A surface that mixes aromatic and aliphatic side chains with charged and polar ones poses a chemical problem: a binder must cover the greasy parts without leaving buried polar groups short of partners. The site studied here, on a PIN domain-containing protein from the Terrabacteria group, was such a surface. All structures and binding outcomes below were computed, and none was measured.

The target sequence: MNAGEVTRCFVDSNIWLYRFILNSSEPSAVQKQQIATTVTSQENLLVSTQVINEVCANLIRKAGFDNSQIQNLIEDFSEGCEILPVSLETLQYAVKLRSHYLFSFWDSLIVASAVLGQASILYSEDMQNGLMIENFLEIVNPFVEPKT

The starting 75-residue minibinder: RKRKSSRRLMKAALQRLINEIREMLDEGDEEENAIIHSGLVFQAQFFIDEEEYTDEELEAMTSSELVDVLLEAAQ

The predicted pose of the binder on its target:
Amino acid sequence: MNAGEVTRCFVDSNIWLYRFILNSSEPSAVQKQQIATTVTSQENLLVSTQVINEVCANLIRKAGFDNSQIQNLIEDFSEGCEILPVSLETLQYAVKLRSHYLFSFWDSLIVASAVLGQASILYSEDMQNGLMIENFLEIVNPFVEPKT
Amino acid sequence: RKRKSSRRLMKAALQRLINEIREMLDEGDEEENAIIHSGLVFQAQFFIDEEEYTDEELEAMTSSELVDVLLEAAQ
Repeated sequence: MNAGEVTRCFVDSNIWLYRFILNSSEPSAVQKQQIATTVTSQENLLVSTQVINEVCANLIRKAGFDNSQIQNLIEDFSEGCEILPVSLETLQYAVKLRSHYLFSFWDSLIVASAVLGQASILYSEDMQNGLMIENFLEIVNPFVEPKT
Repeated sequence: RKRKSSRRLMKAALQRLINEIREMLDEGDEEENAIIHSGLVFQAQFFIDEEEYTDEELEAMTSSELVDVLLEAAQ
């Protein structure tokens, strides 16, 4: 790879939520939060407005965020991530992806956003770890134990 | 576009989380609080510049001290 090329990672909403909410009833909750914090603190992160919508809705419902906190969180996303729109092109491509892969409609939108944003990694707990999309995007579940 | 690593702190979310953890510490037993302490050490080592506190200094802090350090960083 030429010097200066860096990995572009799209981060699904479930990863962000493990960072922002500690579910004390889940085994390994602290460990998952640590992993999520590490993943979401990299350079060259991408999200879509769908991801931000899902994170905000969950923080309002589960953590009682008020409007001032939501405004600050959106600003934090804009400073730390490239934010991709969910456009007509995204919708059309998501439908094409469903003809080749077994995704729910909502997952197909996340994958379509990641591909159109030229991510090489999509971090998500809810999709098949290791699946390659278009020979370019790898879906990675960061909570699957790597070999050490 | 480029981002500075300190922007990853996401202050509003961190502040809310640390306040929640403070409440958990008040209600937890010794074993639960030891696990929570390890999580606080991680958060502090991850977000606090080593010029302010070394990793060793943060490991030696109590949970109450770590909460204070993290809330100050999240202001």

Swaps always refer to the binder, and each mutant was made from and compared with the best design so far.

## Mutant 1: R8P/A13I/R16T

R8P/A13I/R16T was predicted to make the binder far less potent. In the starting design, loop residue R8 formed a salt bridge with target E43, while A13 and R16 in helix 1 met target F20, A63 and F65. The mutant could not be placed reliably, leaving the responsible swap unknown.

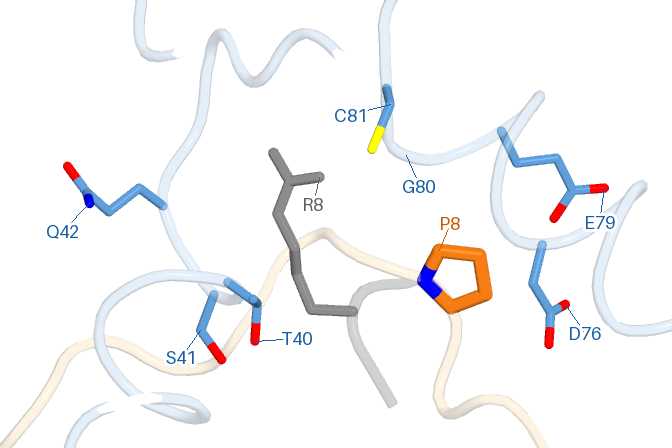
R8P near target S41, Q42 and G80, with the old side chain gray, the new one orange and target residues blue. These views use one predicted model apiece and draw its polar contacts as dashes; the text goes by what most predictions agree on, which may be fewer bonds.

## Mutant 2: F42V

With F42V, the binder was expected to bind far less strongly. F42, in helix 2, had rested against target Q34 and T37. No dependable pose emerged, but valine was plausibly too short to replace the ring's packing.

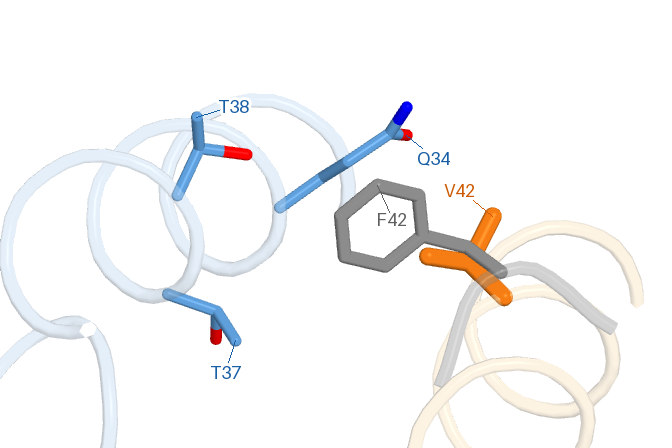
F42V beside target Q34, T37 and T38.

## Mutant 3: M10V/A13E/R16E

The M10V/A13E/R16E binder was modelled as binding far less avidly. Loop residue M10 had occupied a pocket formed by target W16, R19, F20, D76 and F77. Shortening it while adding two acids near greasy surface could have been costly, although the mutant's pose was too uncertain to tell.

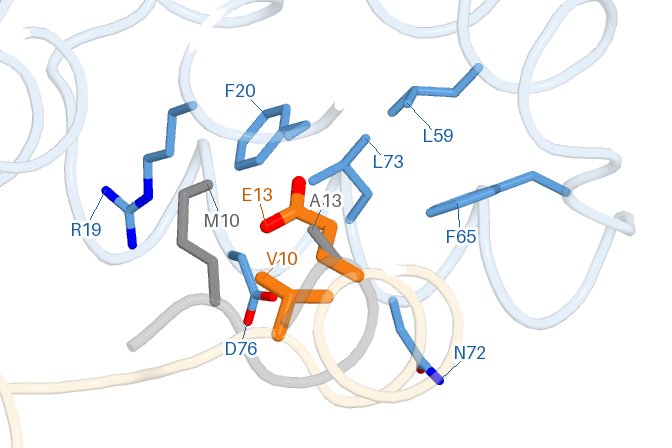
M10V and A13E laid onto the earlier design's pose, near target R19, F20 and D76.

## Mutant 4: R1E/L9R/L17F

Once R1E/L9R/L17F was made, predicted binding was worse. Loop position 9 lost its backbone hydrogen bond to target R19, and position 1 still made no lasting contact. In helix 1, F17 reached target Q34 and T37 as well as Q33, but the binder sat differently, so these were not simply additions to the old interface.

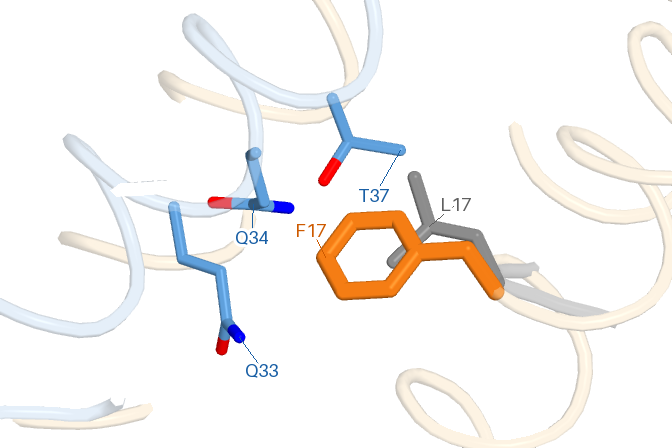
L17F near target Q33, Q34 and T37, with the old binder laid onto the new pose.

## Mutant 5: R16Y

The R16Y mutant's computed affinity increased greatly. Tyrosine kept arginine's packing against target A63 and F65 while giving up its hydrogen bond to the A63 backbone. An aromatic ring probably suited this nonpolar patch better than a flexible, charged chain. This mutant replaced the start as the best design so far.

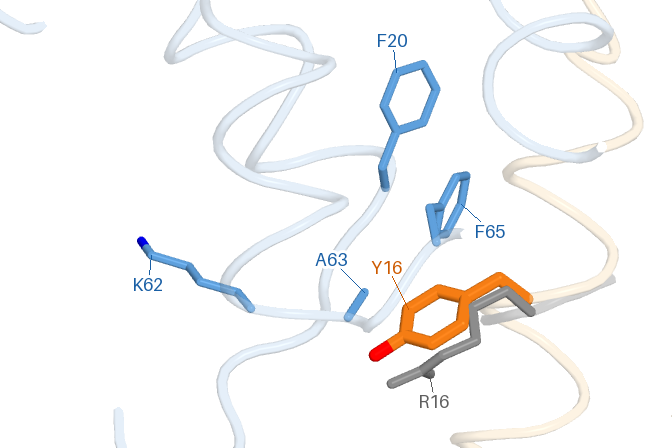
R16Y beside target F20, K62, A63 and F65.

## Mutant 6: L9V/E20Q/I21M

With L9V/E20Q/I21M, modelled engagement intensified. In helix 1, E20 had lacked a stable partner, whereas Q20 lay against target L22 and hydrogen-bonded to its backbone. M21 kept isoleucine's contact with that leucine, V9 only grazed target R19, and binder R8 gained a salt bridge to target E79. No swap could be credited alone, and all three were carried forward.

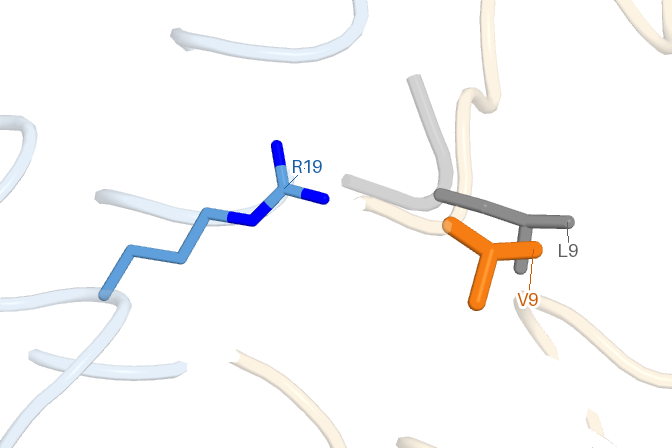
L9V beside target R19.

## Mutant 7: A12P/A13P/Y16F

A12P/A13P/Y16F left predicted potency about the same. Both helix 1 prolines added contact with target F65, while F16 traded that residue for target I21 and kept target A63. New packing may have offset proline's usual cost in a helix. The swaps were not kept.

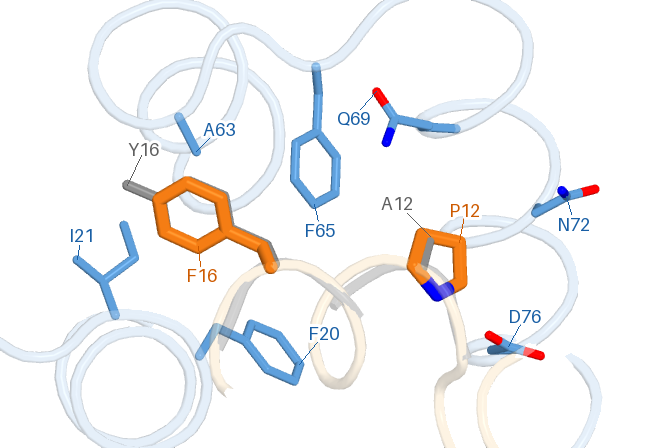
Y16F and A12P near target I21, A63, F65 and Q69.

## Mutant 8: V9W/M10K/Q43Y

After V9W/M10K/Q43Y, the binder was expected to bind far less strongly. K10 abandoned methionine's pocket and W9 moved in, while binder R8 lost its backbone hydrogen bond to target R19. The loop may have shifted to avoid burying lysine's charge. Closer contact between Y43 in helix 2 and target Q33 and T37 did not compensate.

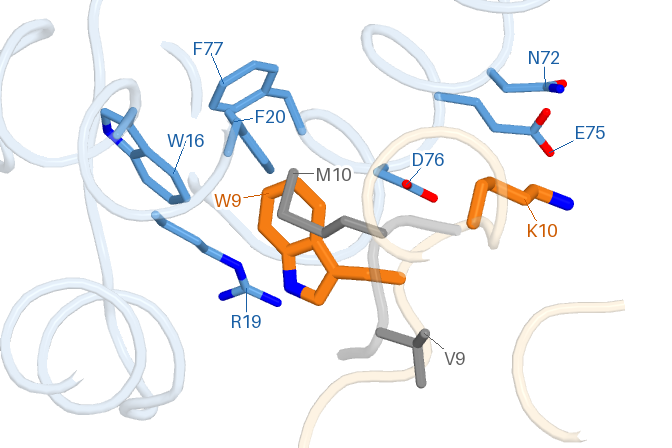
M10K and V9W near target W16, R19, F20, D76 and F77.

## Mutant 9: S6G

The S6G binder was predicted to bind about as avidly as the best design so far. Loop residue S6 had leaned on target E43, which glycine only brushed, suggesting that this contact mattered little. Serine stayed.

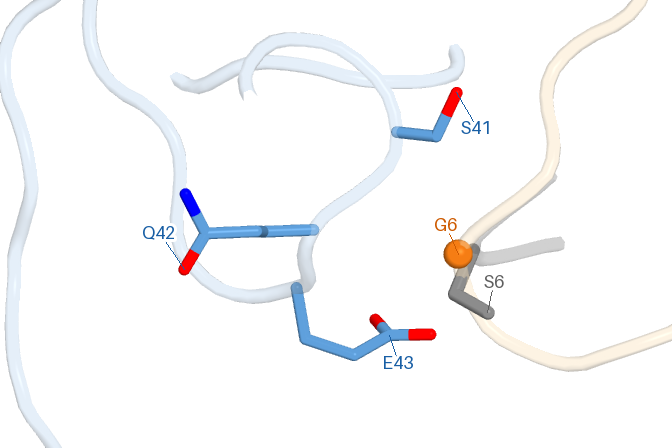
S6G beside target S41, Q42 and E43.

## Mutant 10: K2L/V9L/F42I

When K2L/V9L/F42I was made, computed binding was far worse. The loop leucines L2 and L9 picked up target S41 and G80, respectively, but I42 lost target T37, and binder R8 lost its backbone bond to target R19. Given F42V, removing the ring was a likely contributor.

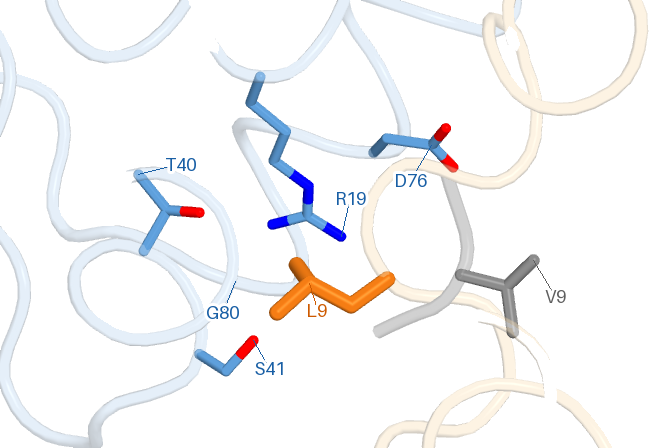
V9L near target R19, S41 and G80.

## Mutant 11: A12V/D26K/A73L

The A12V/D26K/A73L mutant's predicted affinity increased. Where A12 had touched only target Q69, valine also reached target N72 and L73, although binder R8 lost its salt bridge to target E79. The binder's K26 in helix 1 and L73 in helix 4 made no lasting target contact. Valine's extra packing was thus the simplest explanation, though untested alone. All three swaps were carried forward.

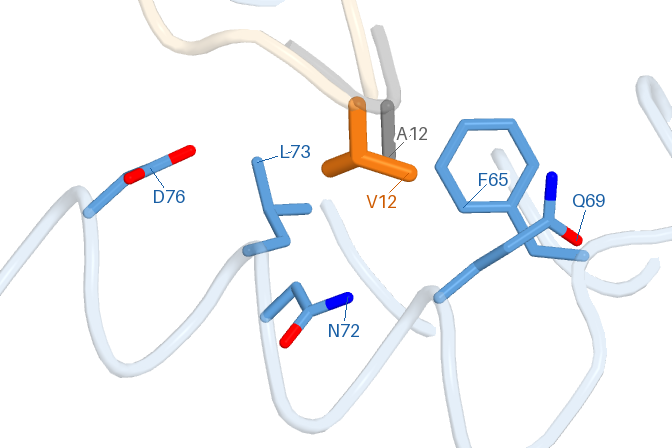
A12V beside target Q69, N72 and L73.

## Mutant 12: Q20V

With Q20V, modelled engagement remained about steady. Valine lost the hydrogen bond to target L22 and scarcely reached that residue. Glutamine was retained, but its bond appeared dispensable, a caution against crediting it for mutant 6.

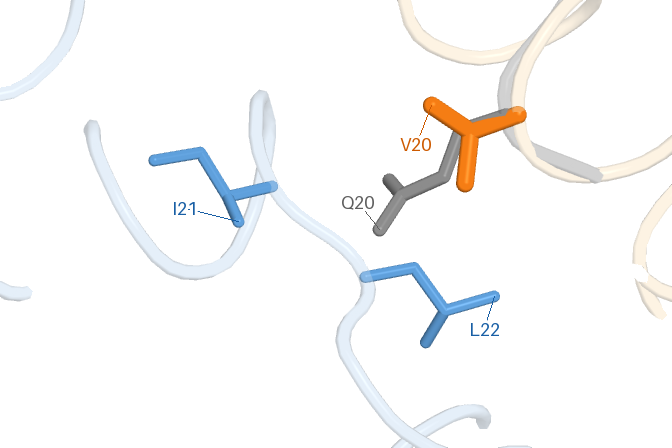
Q20V beside target I21 and L22.

## Mutant 13: L17Y

L17Y was predicted to render the binder far less potent. Leucine had bridged target L22 and Q33, whereas tyrosine met only Q33. Binder R8 and V9 also lost their backbone bonds to target R19, suggesting that the larger ring disturbed how the binder was seated.

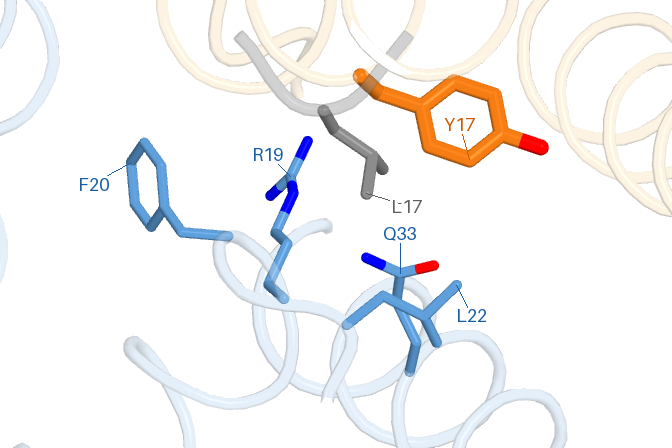
L17Y near target R19, F20, L22 and Q33.

## Mutant 14: M10F/Y16H/F47A

Given M10F/Y16H/F47A, the binder was expected to bind less strongly. F10 occupied the methionine pocket and added target L73, and H16 still met target A63 and F65. In helix 2, however, A47 lost target T37 and F46 lost target T38. Thinner packing there or the more polar histidine could have been responsible.

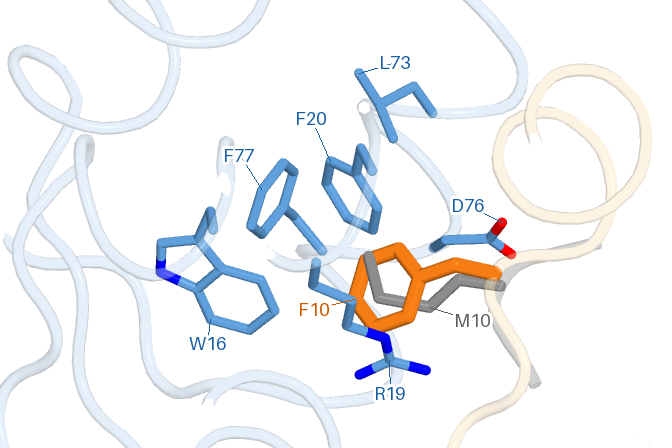
M10F among target W16, R19, F20, L73, D76 and F77.

## Mutant 15: M10G/A13E/L17V

The M10G/A13E/L17V binder was modelled as binding less avidly. Glycine largely vacated the pocket, E13 brought negative charge close to target D76, and V17 exchanged target L22 and Q33 for target F20. Lost packing, repulsion and the loss of both backbone bonds to target R19 may all have contributed.

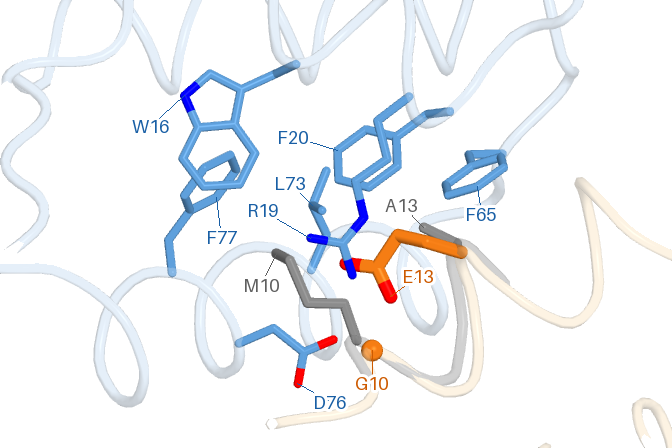
M10G and A13E near target R19, F20, L73 and D76.

## Mutant 16: V9M/I36T/F47Y

With V9M/I36T/F47Y in place, the binder was predicted to bind about equally well. Y47 exchanged packing against target T37 for a hydrogen bond to target R19, while M9 lost its backbone bond to that arginine. In helix 2, T36 gave up faint contacts with target L22 and V30. Gains and losses may have cancelled, and the swaps were not kept.

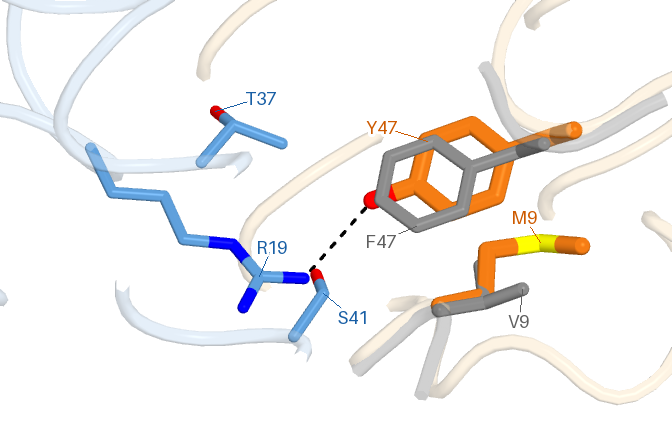
F47Y and V9M near target R19, T37 and S41.

## Mutant 17: Q20F/F46T/F47Y

With Q20F/F46T/F47Y, computed engagement faded. F46 had covered target T37, T38 and S41, a patch that threonine only skimmed. The binder's new F20 touched target L22, but its L17 and M21 no longer did. Y47 again bonded to target R19, as in the neutral mutant 16, making the other two swaps likelier causes.

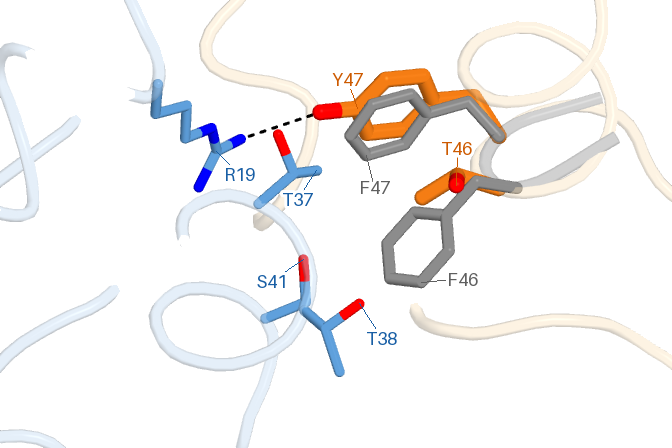
F46T and F47Y near target R19, T37, T38 and S41.

## The best design and what the target favored

Mutant 11 was the best overall, carrying L9V/A12V/R16Y/E20Q/I21M/D26K/A73L. It was predicted to bind far better than the start, with a confidently modelled interface.

Its sequence: RKRKSSRRVMKVALQYLINQMREMLKEGDEEENAIIHSGLVFQAQFFIDEEEYTDEELEAMTSSELVDVLLELAQ

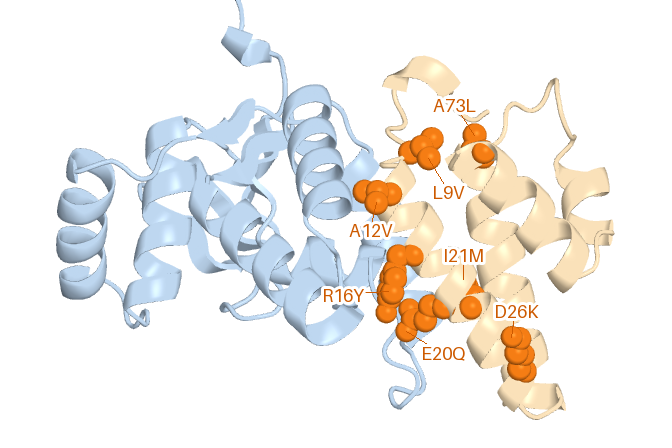
The final complex, with the target pale blue, the binder pale orange and side chains that differ from the start as orange spheres.

In the binder's loop, the predictions favored methionine at 10 in the pocket lined by target W16, F20 and F77, with the backbone of positions 8 and 9 bonded to target R19. In helix 1, they favored tyrosine at 16 against target A63 and F65, leucine at 17 between target L22 and Q33, and probably valine at 12. In helix 2, they favored phenylalanine at 42 and, less certainly, aromatic rings at 46 and 47 near target T37. Binder positions 6 and 20 were more forgiving.

Single swaps argued most clearly against shrinking binder F42 or placing tyrosine at 17. Combined swaps also suggested avoiding a charged or small residue at 10, an acid at 13 near target D76, and a small polar residue at 46.